A binder for this site on a tetratricopeptide repeat protein from Lutimonas faces a mixed chemical problem. Leucine, phenylalanine, alanine and methionine side chains offer nonpolar surface to bury, but they lie among charged residues and helix ends, whose polar groups need new partners when water is pushed aside.

The target sequence: MKNLYTAFVMSLIGVSIFAQSSKEESIAIEKEIIRNAKRFGDQNVATYSMYKLISLEGENSTYKDSLTYIYFSSRKYASCFLMANEVLERDPRNQAILELKAISLESLGALDKSMETYSELFALSNNNYHGYNVAKLQLSMNKFEEAYTTIKKVETLNDTGKVQVTFTINQNHTQQVELLAAIPYLKGVIEEELKKIPEAKASYDKAIKIQPDFVLAKEKRDKLN

The starting design, a 63-residue minibinder: MDQETKFIIRFVDRVSDNPEIRLFVKSKEGKEYVRDQVDKLRKKGSETYGKIAAAVEKKVGKY

Modelled complex:
């Protein structure tokens, strides 16, 4: 008597092996398309193939991470935010993606959500740049006492990177400022809002000592004379 | 008028002219953000903030 159960089970295994092999072949083809599209600078074709790879690989595909970066670099901040949320569902402590989400929300003008996201990132990273951005958002929303608490903590942190911050001097000019100078500058701006004028003078002097060509810090300091 | 109210007004004013803001307000997360802002406005309790809340809902509700 033939074992029909065994033959049926072996048939199901064979079909599964073929489907997996065909899926792997499709994945390889789409990856080659991405390489070629990038070589010729065709980002739209590369993006299309990345979406196909997400469909083939499923919810945990790292092409979602790739798309998040692509949307960010293209200044498509709502697309970036939406894709960042997809990544964060399976990888909620991903600091790089949290940063892109926070910047995207800020660019969209959703400042409360941006501040929440930067605060989450800062709690994970203890990074002075992330904390600087929390304080900056708090200041922009007129949360002056919260901003002061945050920037004082940030000033105590080690600088683990040589980050520069861009300041707009006027409509036609910007200045790159070292983060370590930008921190006491922002502290001074917050102290002015709190009417702590002697403290603001000292904070601006510290910013100028760290970066002597810091235009905005010198302007702020001079106005307090 | 408080700073949070100024920001939501500015945000909503950009909806008609900014495709990325339109995409955001269509999303589940964007709708939740707007609802939270409307709730904050209504909790302030004045007629003025109630009218602003209604205007925000009407403008965003188109999307």
């Amino acid at each position: 008597m033939k074992n029909l159960y065994t033959a049926f089970v072996m048939s199901l295994i064979g079909v599964s092996i073929f489907a997996q092999s065909s899926k792997e072949e499709s994945i390889a083809i789409e990856k080659e398309i991405i390489r070629n599209a990038k070589r010729f600078g065709d980002q739209n074709v590369a993006t299309y193939s990345m979406y196909k790879l997400i469909s083939l690989e499923g919810e945990n595909s790292t092409y979602k991470d790739s798309l998040t970066y692509i949307y960010f670099s293209s200044r498509k901040y709502a697309s970036c935010f939406l894709m960042a949320n997809e990544v964060l569902e399976r990888d909620p402590r991903n600091q790089a993606i949290l940063e892109l989400k926070a910047i995207s929300l800020e660019s969209l003008g959703a400042l409360d959500k941006s501040m929440e996201t930067y605060s989450e990132l800062f709690a994970l990273s203890n990074n002075n740049y992330h904390g600087y951005n929390v304080a900056k958002l708090q200041l922009s929303m007129n949360k002056f006492e919260e901003a002061y608490t945050t920037i004082k903590k940030v000033e105590t942190l080690n600088d683990t990177g040589k980050v520069q911050v861009t300041f707009t001097i006027n409509q036609n000019h910007t200045q790159q400022v070292e983060l370590l100078a930008a921190i006491p500058y922002l502290k001074g701006v917050i102290e002015e809002e709190l009417k702590k004028i002697p403290e603001a003078k000292a904070s601006y002097d510290k910013a100028i000592k760290i970066q002597p060509d810091f235009v905005l810090a010198k302007e702020k300091r001079d106005k307090l004379n | 008028m408080d700073q949070e109210t100024k920001f939501i007004i500015r945000f909503v004013d950009r909806v008609s002219d900014n495709p990325e803001i339109r995409l955001f307000v269509k999303s589940k997360e964007g709708k939740e953000y707007v609802r939270d802002q409307v709730d904050k406005l209504r909790k302030k309790g004045s007629e003025t903030y109630g009218k602003i809340a209604a205007a925000v809902e009407k403008k965003v509700g188109k999307y």

All structures and outcomes described here were computed from models of the complex, not measured.

At the start, the binder's first helix placed Gln3 and Phe7 near target Ser140 and Met141, and Phe11 and Arg14 near target Leu108. From the second helix, Glu20 hydrogen-bonded to the backbone of target Tyr77, Ala78 and Ser79, while binder Leu23 and Phe24 covered target Leu82 and Phe81, respectively. The third helix set Tyr33 against target Ala110 and brought Gln37 and Lys40 to target Asp112. Each candidate was made from, and compared with, the best design up to that point, called the parent sequence.

## Candidate 1: F7H

F7H, in the first helix, left predicted binding about the same. Binder Phe7 had rested against target Leu111, Ser140 and Met141, whereas the smaller, more polar histidine kept only Leu111. Elsewhere, salt bridges appeared from binder Glu29 and Glu32 to target Lys101 and Lys113, respectively, perhaps offsetting the lost packing. The change was not kept.

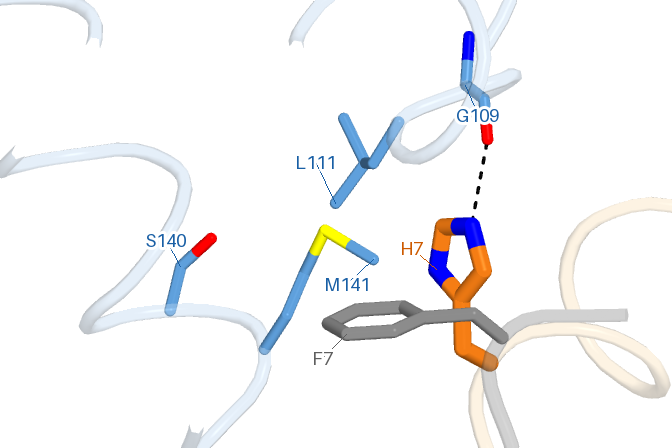
F7H, with the old side chain in gray, the new one in orange, and target Gly109, Leu111, Ser140 and Met141 in blue. Each close-up shows one of several predicted models, with close polar atoms joined by dashes; the text follows the consensus of the predictions, so the two can differ.

## Candidate 2: S16P

The calculation disfavored S16P, in the loop after the binder's first helix. Neither serine nor proline made a lasting contact with the target, so contacts did not explain the result. Proline restricts the backbone and may have suited this turn poorly.

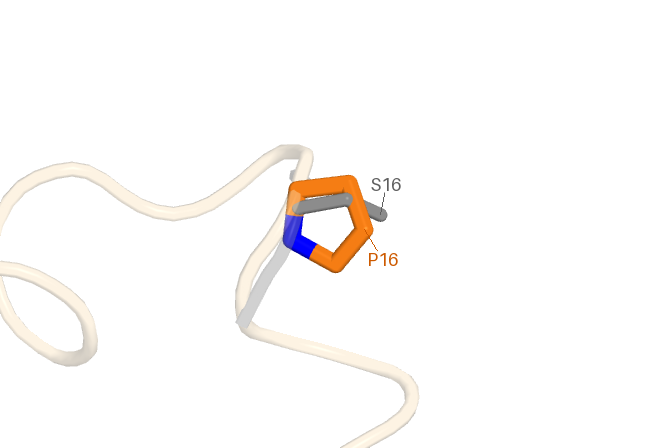
S16P, with no target residue near enough to be drawn.

## Candidate 3: E29L

With E29L, in the third helix, the design was expected to be a weaker binder. Binder Glu29 had lain against target Phe81, a seemingly suitable neighbor for leucine. The variant could not be placed reliably on the target, however, so the cause remained unclear.

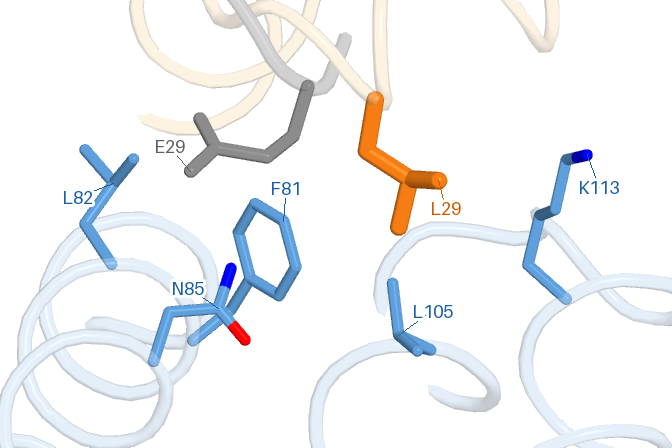
E29L beside target Phe81, Leu82, Asn85, Leu105 and Lys113.

## Candidate 4: R14M/Q37K

R14M/Q37K was strongly disfavored by the calculation. Binder Arg14 had hydrogen-bonded to the backbone of target Ser107 and Leu108, and binder Gln37 to target Asp112; the variant had no dependable binding geometry. Arginine suits the exposed carbonyls where a helix ends, and methionine cannot donate those bonds. That loss was a plausible cause, although the two changes were not separated.

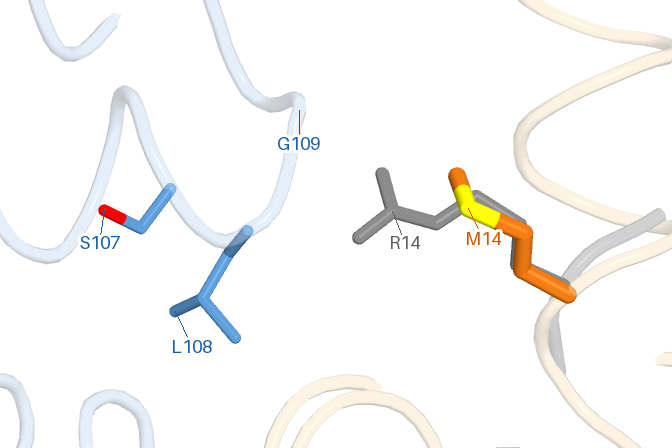
R14M beside target Ser107, Leu108 and Gly109.

## Candidate 5: E20V

A much weaker binder was expected from E20V, in the second helix. Binder Glu20 had touched target Lys76 and bonded to the backbone of target Tyr77, Ala78 and Ser79. These residues begin a helix, where free amide groups welcome a carboxylate. Valine cannot provide such a cap, which may be why the model found no convincing placement.

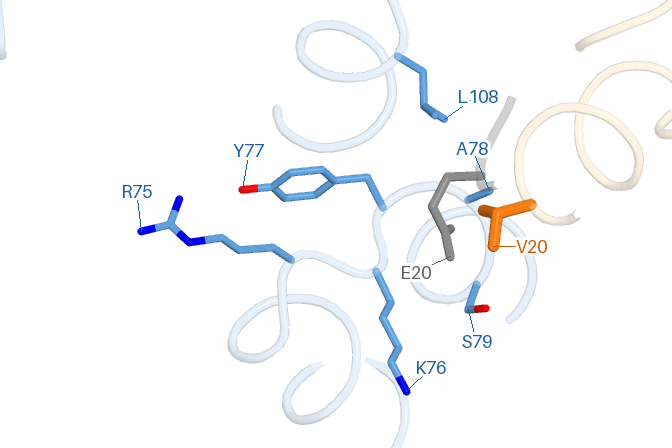
E20V with target Arg75 through Ser79 and Leu108.

## Candidate 6: L23E

The calculation heavily disfavored L23E, one turn farther along the second helix. Binder Leu23 had covered target Ala78, Ser79 and Leu82, and with glutamate the arrangement of the complex became uncertain. Burying a charge on this largely nonpolar patch was probably costly.

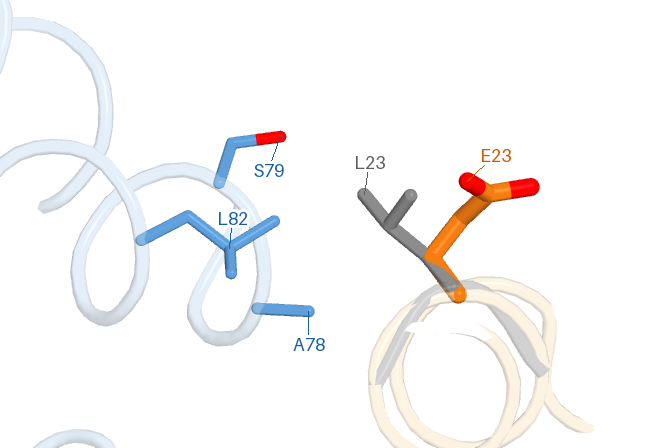
L23E, laid onto the parent sequence's pose, with target Ala78, Ser79 and Leu82.

## Candidate 7: F7R/L23K/S27T

F7R/L23K/S27T was expected to give a weaker binder. Binder Arg7 bonded to the backbone of target Ser140 and kept Met141 but lost Leu111. Binder Lys23 bonded to target Ser79 and gave up Leu82, which the binder's loop residue Thr27 now met more fully than serine had. Binder Glu20 also lost its packing on target Ala78 and its bond to Ser79. The new polar contacts may not have repaid the lost nonpolar ones, but no single change could be blamed.

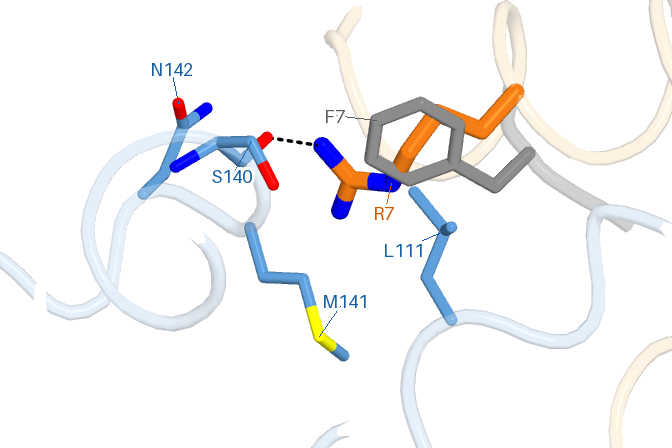
F7R beside target Leu111, Ser140, Met141 and Asn142.

## Candidate 8: I21V/Y33W

I21V/Y33W was favored by the calculation and became the parent sequence. In the binder's second helix, Val21 only grazed target Leu108, as isoleucine had. In the third, Trp33 kept tyrosine's contact with target Ala110, added packing on Lys113 and hydrogen-bonded to Asp112. An indole offers both a broad face and an NH donor, making tryptophan the likelier contributor, though this pair alone could not establish that.

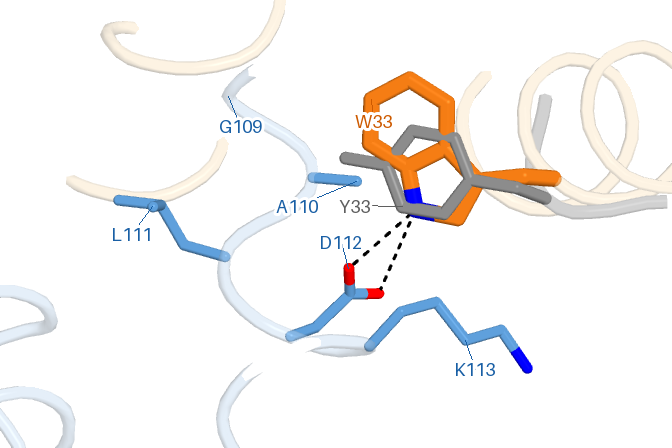
Y33W with target Gly109 through Lys113.

## Candidate 9: Q3I

Q3I, near the start of the first helix, was expected to make a stronger binder and was carried forward. Binder Ile3 gave up glutamine's hydrogen bond to the backbone of target Ser140 but still lay against Met141 and Asn142. An exposed hydrogen bond competes with water, so a nonpolar side chain beside methionine may have been worth more.

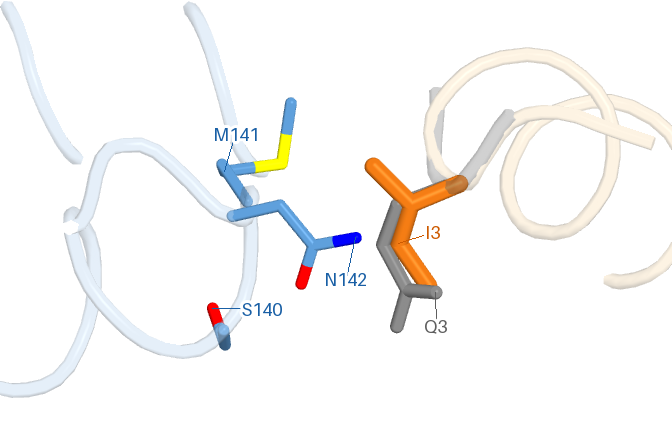
Q3I beside target Ser140, Met141 and Asn142.

## Candidate 10: W33Y

The reversal W33Y was strongly disfavored by the calculation. Binder Tyr33 still touched target Ala110 and Lys113 but lacked the bond to Asp112. Binder Glu4 also lost contact with target Met141, while binder Phe24 gained target Ala110 and binder Glu29 bonded to target Asn85. Since the binder retained Val21, this candidate isolated the value of tryptophan, plausibly through its hydrogen bond.

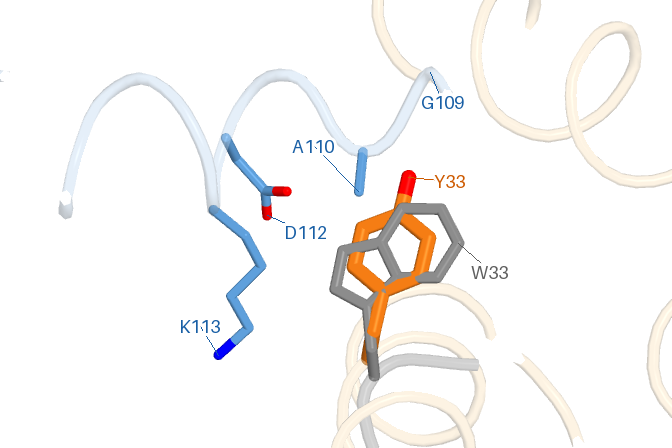
W33Y beside target Gly109, Ala110, Asp112 and Lys113.

## Candidate 11: F11R/E20G

With F11R/E20G, the design was expected to be a far weaker binder. Binder Phe11 had covered target Leu108 and Gly109, and binder Glu20 had capped the target helix beginning at Tyr77. The variant could not be positioned with any certainty. A charge on a nonpolar patch, loss of the cap and glycine's flexibility could each have contributed.

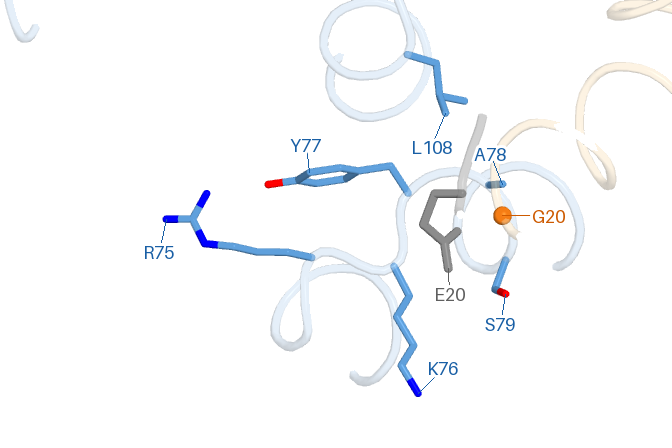
E20G with target Arg75 through Ser79 and Leu108.

## Candidate 12: F7H/L23F/D36E

The calculation favored F7H/L23F/D36E, and all three changes entered the parent sequence. Binder His7 kept target Leu111, lost Met141 and this time bonded to the backbone of Ser140. Binder Phe23 covered the same target residues as leucine had. In the third helix, Glu36 formed a salt bridge with target Lys113, where the shorter aspartate had lacked a steady partner.

Binder Glu29 also gained target Leu82, while binder Glu20 lost its packing on target Ala78 and its bond to Ser79. The salt bridge was an attractive explanation, since F7H alone had been neutral earlier, but the credit belonged to the set.

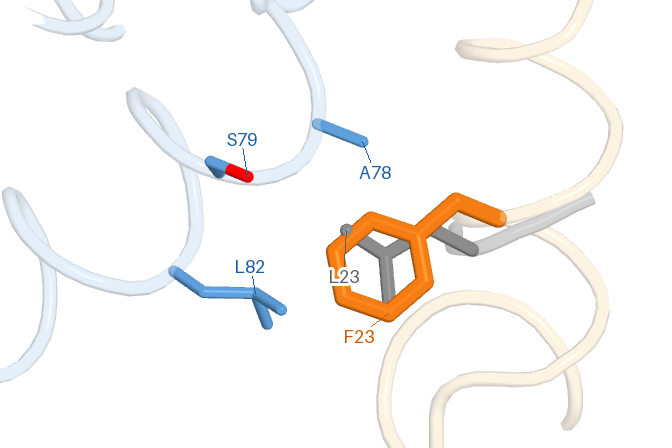
L23F beside target Ala78, Ser79 and Leu82.

## Candidate 13: V21F

V21F was expected to yield a much weaker binder. Both side chains rested on target Leu108, but with phenylalanine, binder Phe11 lost target Gly109 and binder Arg14 lost its backbone bonds to target Ser107 and Leu108. The larger ring apparently crowded its neighbors out of useful contacts.

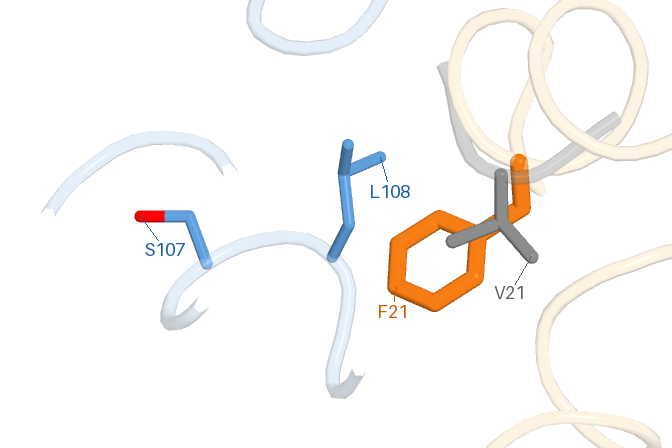
V21F beside target Ser107 and Leu108.

## Candidate 14: F23I

The calculation rated F23I about level with the parent sequence, which kept Phe23. Isoleucine touched target Ala78 but no longer Ser79 or Leu82, and binder Glu29 also left target Leu82. In return, binder Glu20 recovered its packing on target Ala78 and its bond to Ser79. Coverage of the patch and a fuller helix cap seemed to trade about evenly.

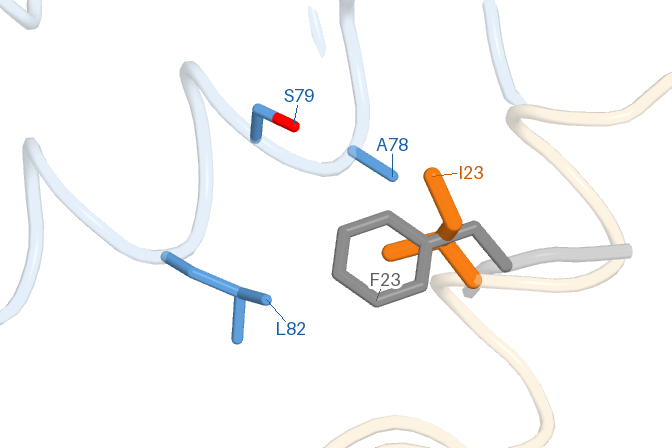
F23I beside target Ala78, Ser79 and Leu82.

## Candidate 15: W33Y

Made in the current parent sequence, W33Y was expected to give a weaker binder. Tyrosine again kept target Ala110 and Lys113 while losing the bond to Asp112. Binder His7 gained target Met141, and binder Glu29 lost target Leu82. These secondary shifts differed from those of the earlier reversal, leaving the missing hydrogen bond as the likely common cause.

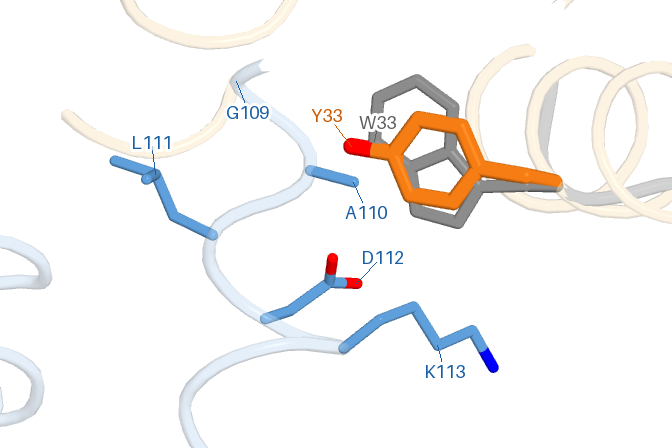
W33Y with target Gly109 through Lys113.

## Candidate 16: F11Y

F11Y, which added one hydroxyl group in the first helix, was sharply disfavored by the calculation. The ring still lay on target Leu108 and Gly109, and the only contact lost was between binder Glu29 and target Leu82. This hardly explained so large an effect; the hydroxyl may have been buried without a partner.

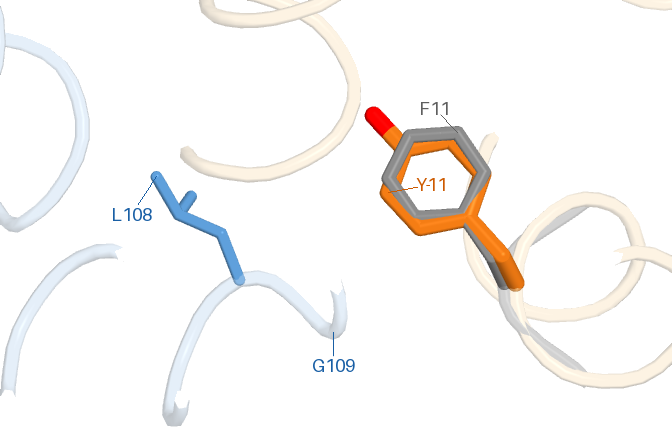
F11Y beside target Leu108 and Gly109.

## Candidate 17: I3L/I8V/W33Y

I3L/I8V/W33Y was expected to produce a far weaker binder. Binder Leu3 kept isoleucine's contacts with target Met141 and Asn142, and binder position 8, also in the first helix, had no persistent target contact in either form. Binder Tyr33 once more lacked the bond to target Asp112. That loss probably contributed, but the share of the other changes was unknown.

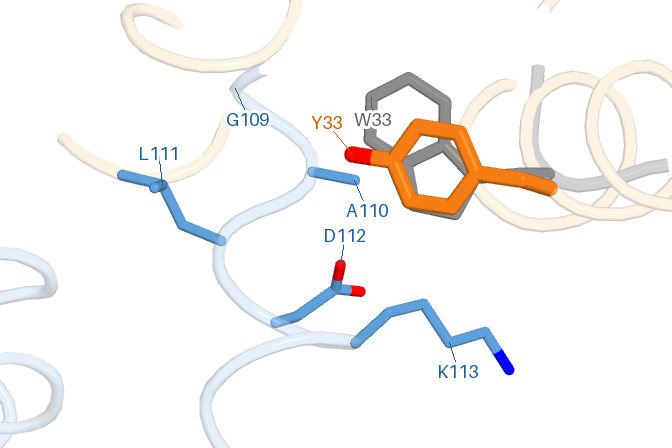
W33Y beside target Gly109, Ala110, Leu111, Asp112 and Lys113.

## Candidate 18: R42Q

R42Q, in the third helix, was strongly disfavored by the calculation. Binder Arg42 had made no consistent contact with the target, yet the variant gave no trustworthy model of the complex. Interface contacts offered no explanation, though arginine may have supported the binder's own fold.

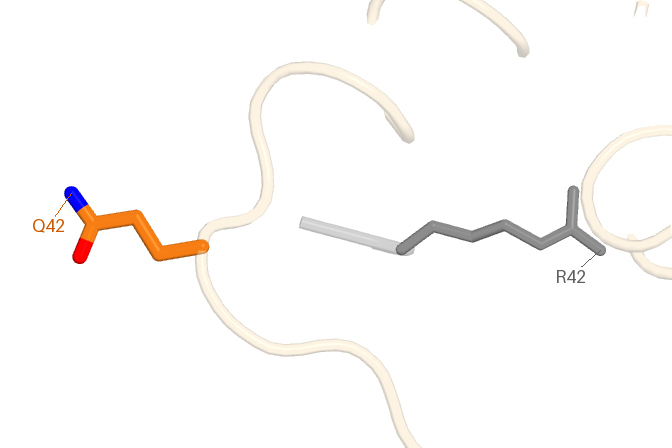
R42Q, laid onto the parent sequence's pose, with no target residue near enough to be drawn.

## The resulting design

The best design overall was candidate 12, which carried Q3I/F7H/I21V/L23F/Y33W/D36E relative to the start. It was expected to be a much stronger binder than the starting design, and its interface was predicted with confidence.

Its sequence: MDIETKHIIRFVDRVSDNPEVRFFVKSKEGKEWVREQVDKLRKKGSETYGKIAAAVEKKVGKY

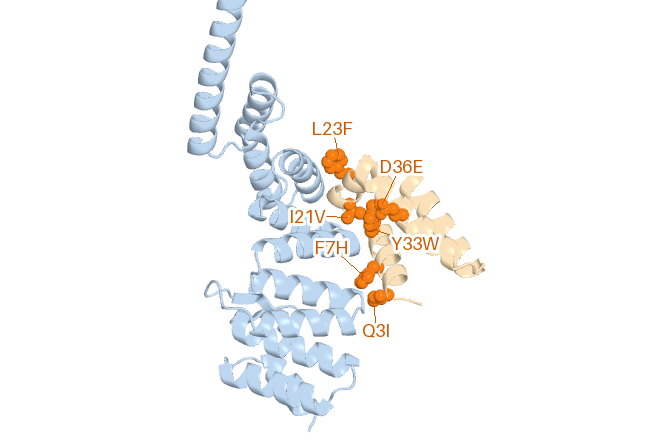
The final complex, with the target in pale blue, the binder in pale orange and the side chains that differ from the start as orange spheres.

Against this target, the predictions favored a binder that gave the helix ends polar partners: a carboxylate at binder position 20 for the backbone of target Tyr77 and Ala78, and an arginine at position 14 for that of target Ser107 and Leu108. They repeatedly preferred tryptophan to tyrosine at binder position 33, where it packed on target Ala110 and Lys113 and bonded to Asp112. Around it, binder Glu36 paired with target Lys113, and binder Gln37 and Lys40 with target Asp112, although none of these three was tested alone.

The rest of the favored interface was largely nonpolar. Binder Ile3 lay on target Met141, binder Phe11 on target Leu108 and Gly109, and the unvaried binder Phe24 on target Phe81 and Leu108. Binder position 23 accepted phenylalanine or isoleucine in place of leucine, and position 7 either histidine or phenylalanine. In the binder, the predictions argued against removing the helix caps or adding a charge at 23, a bulky ring at 21 or a hydroxyl at 11. They also disfavored leucine at 29, proline at 16 and glutamine at 42, even though the last two positions had no steady contact with the target.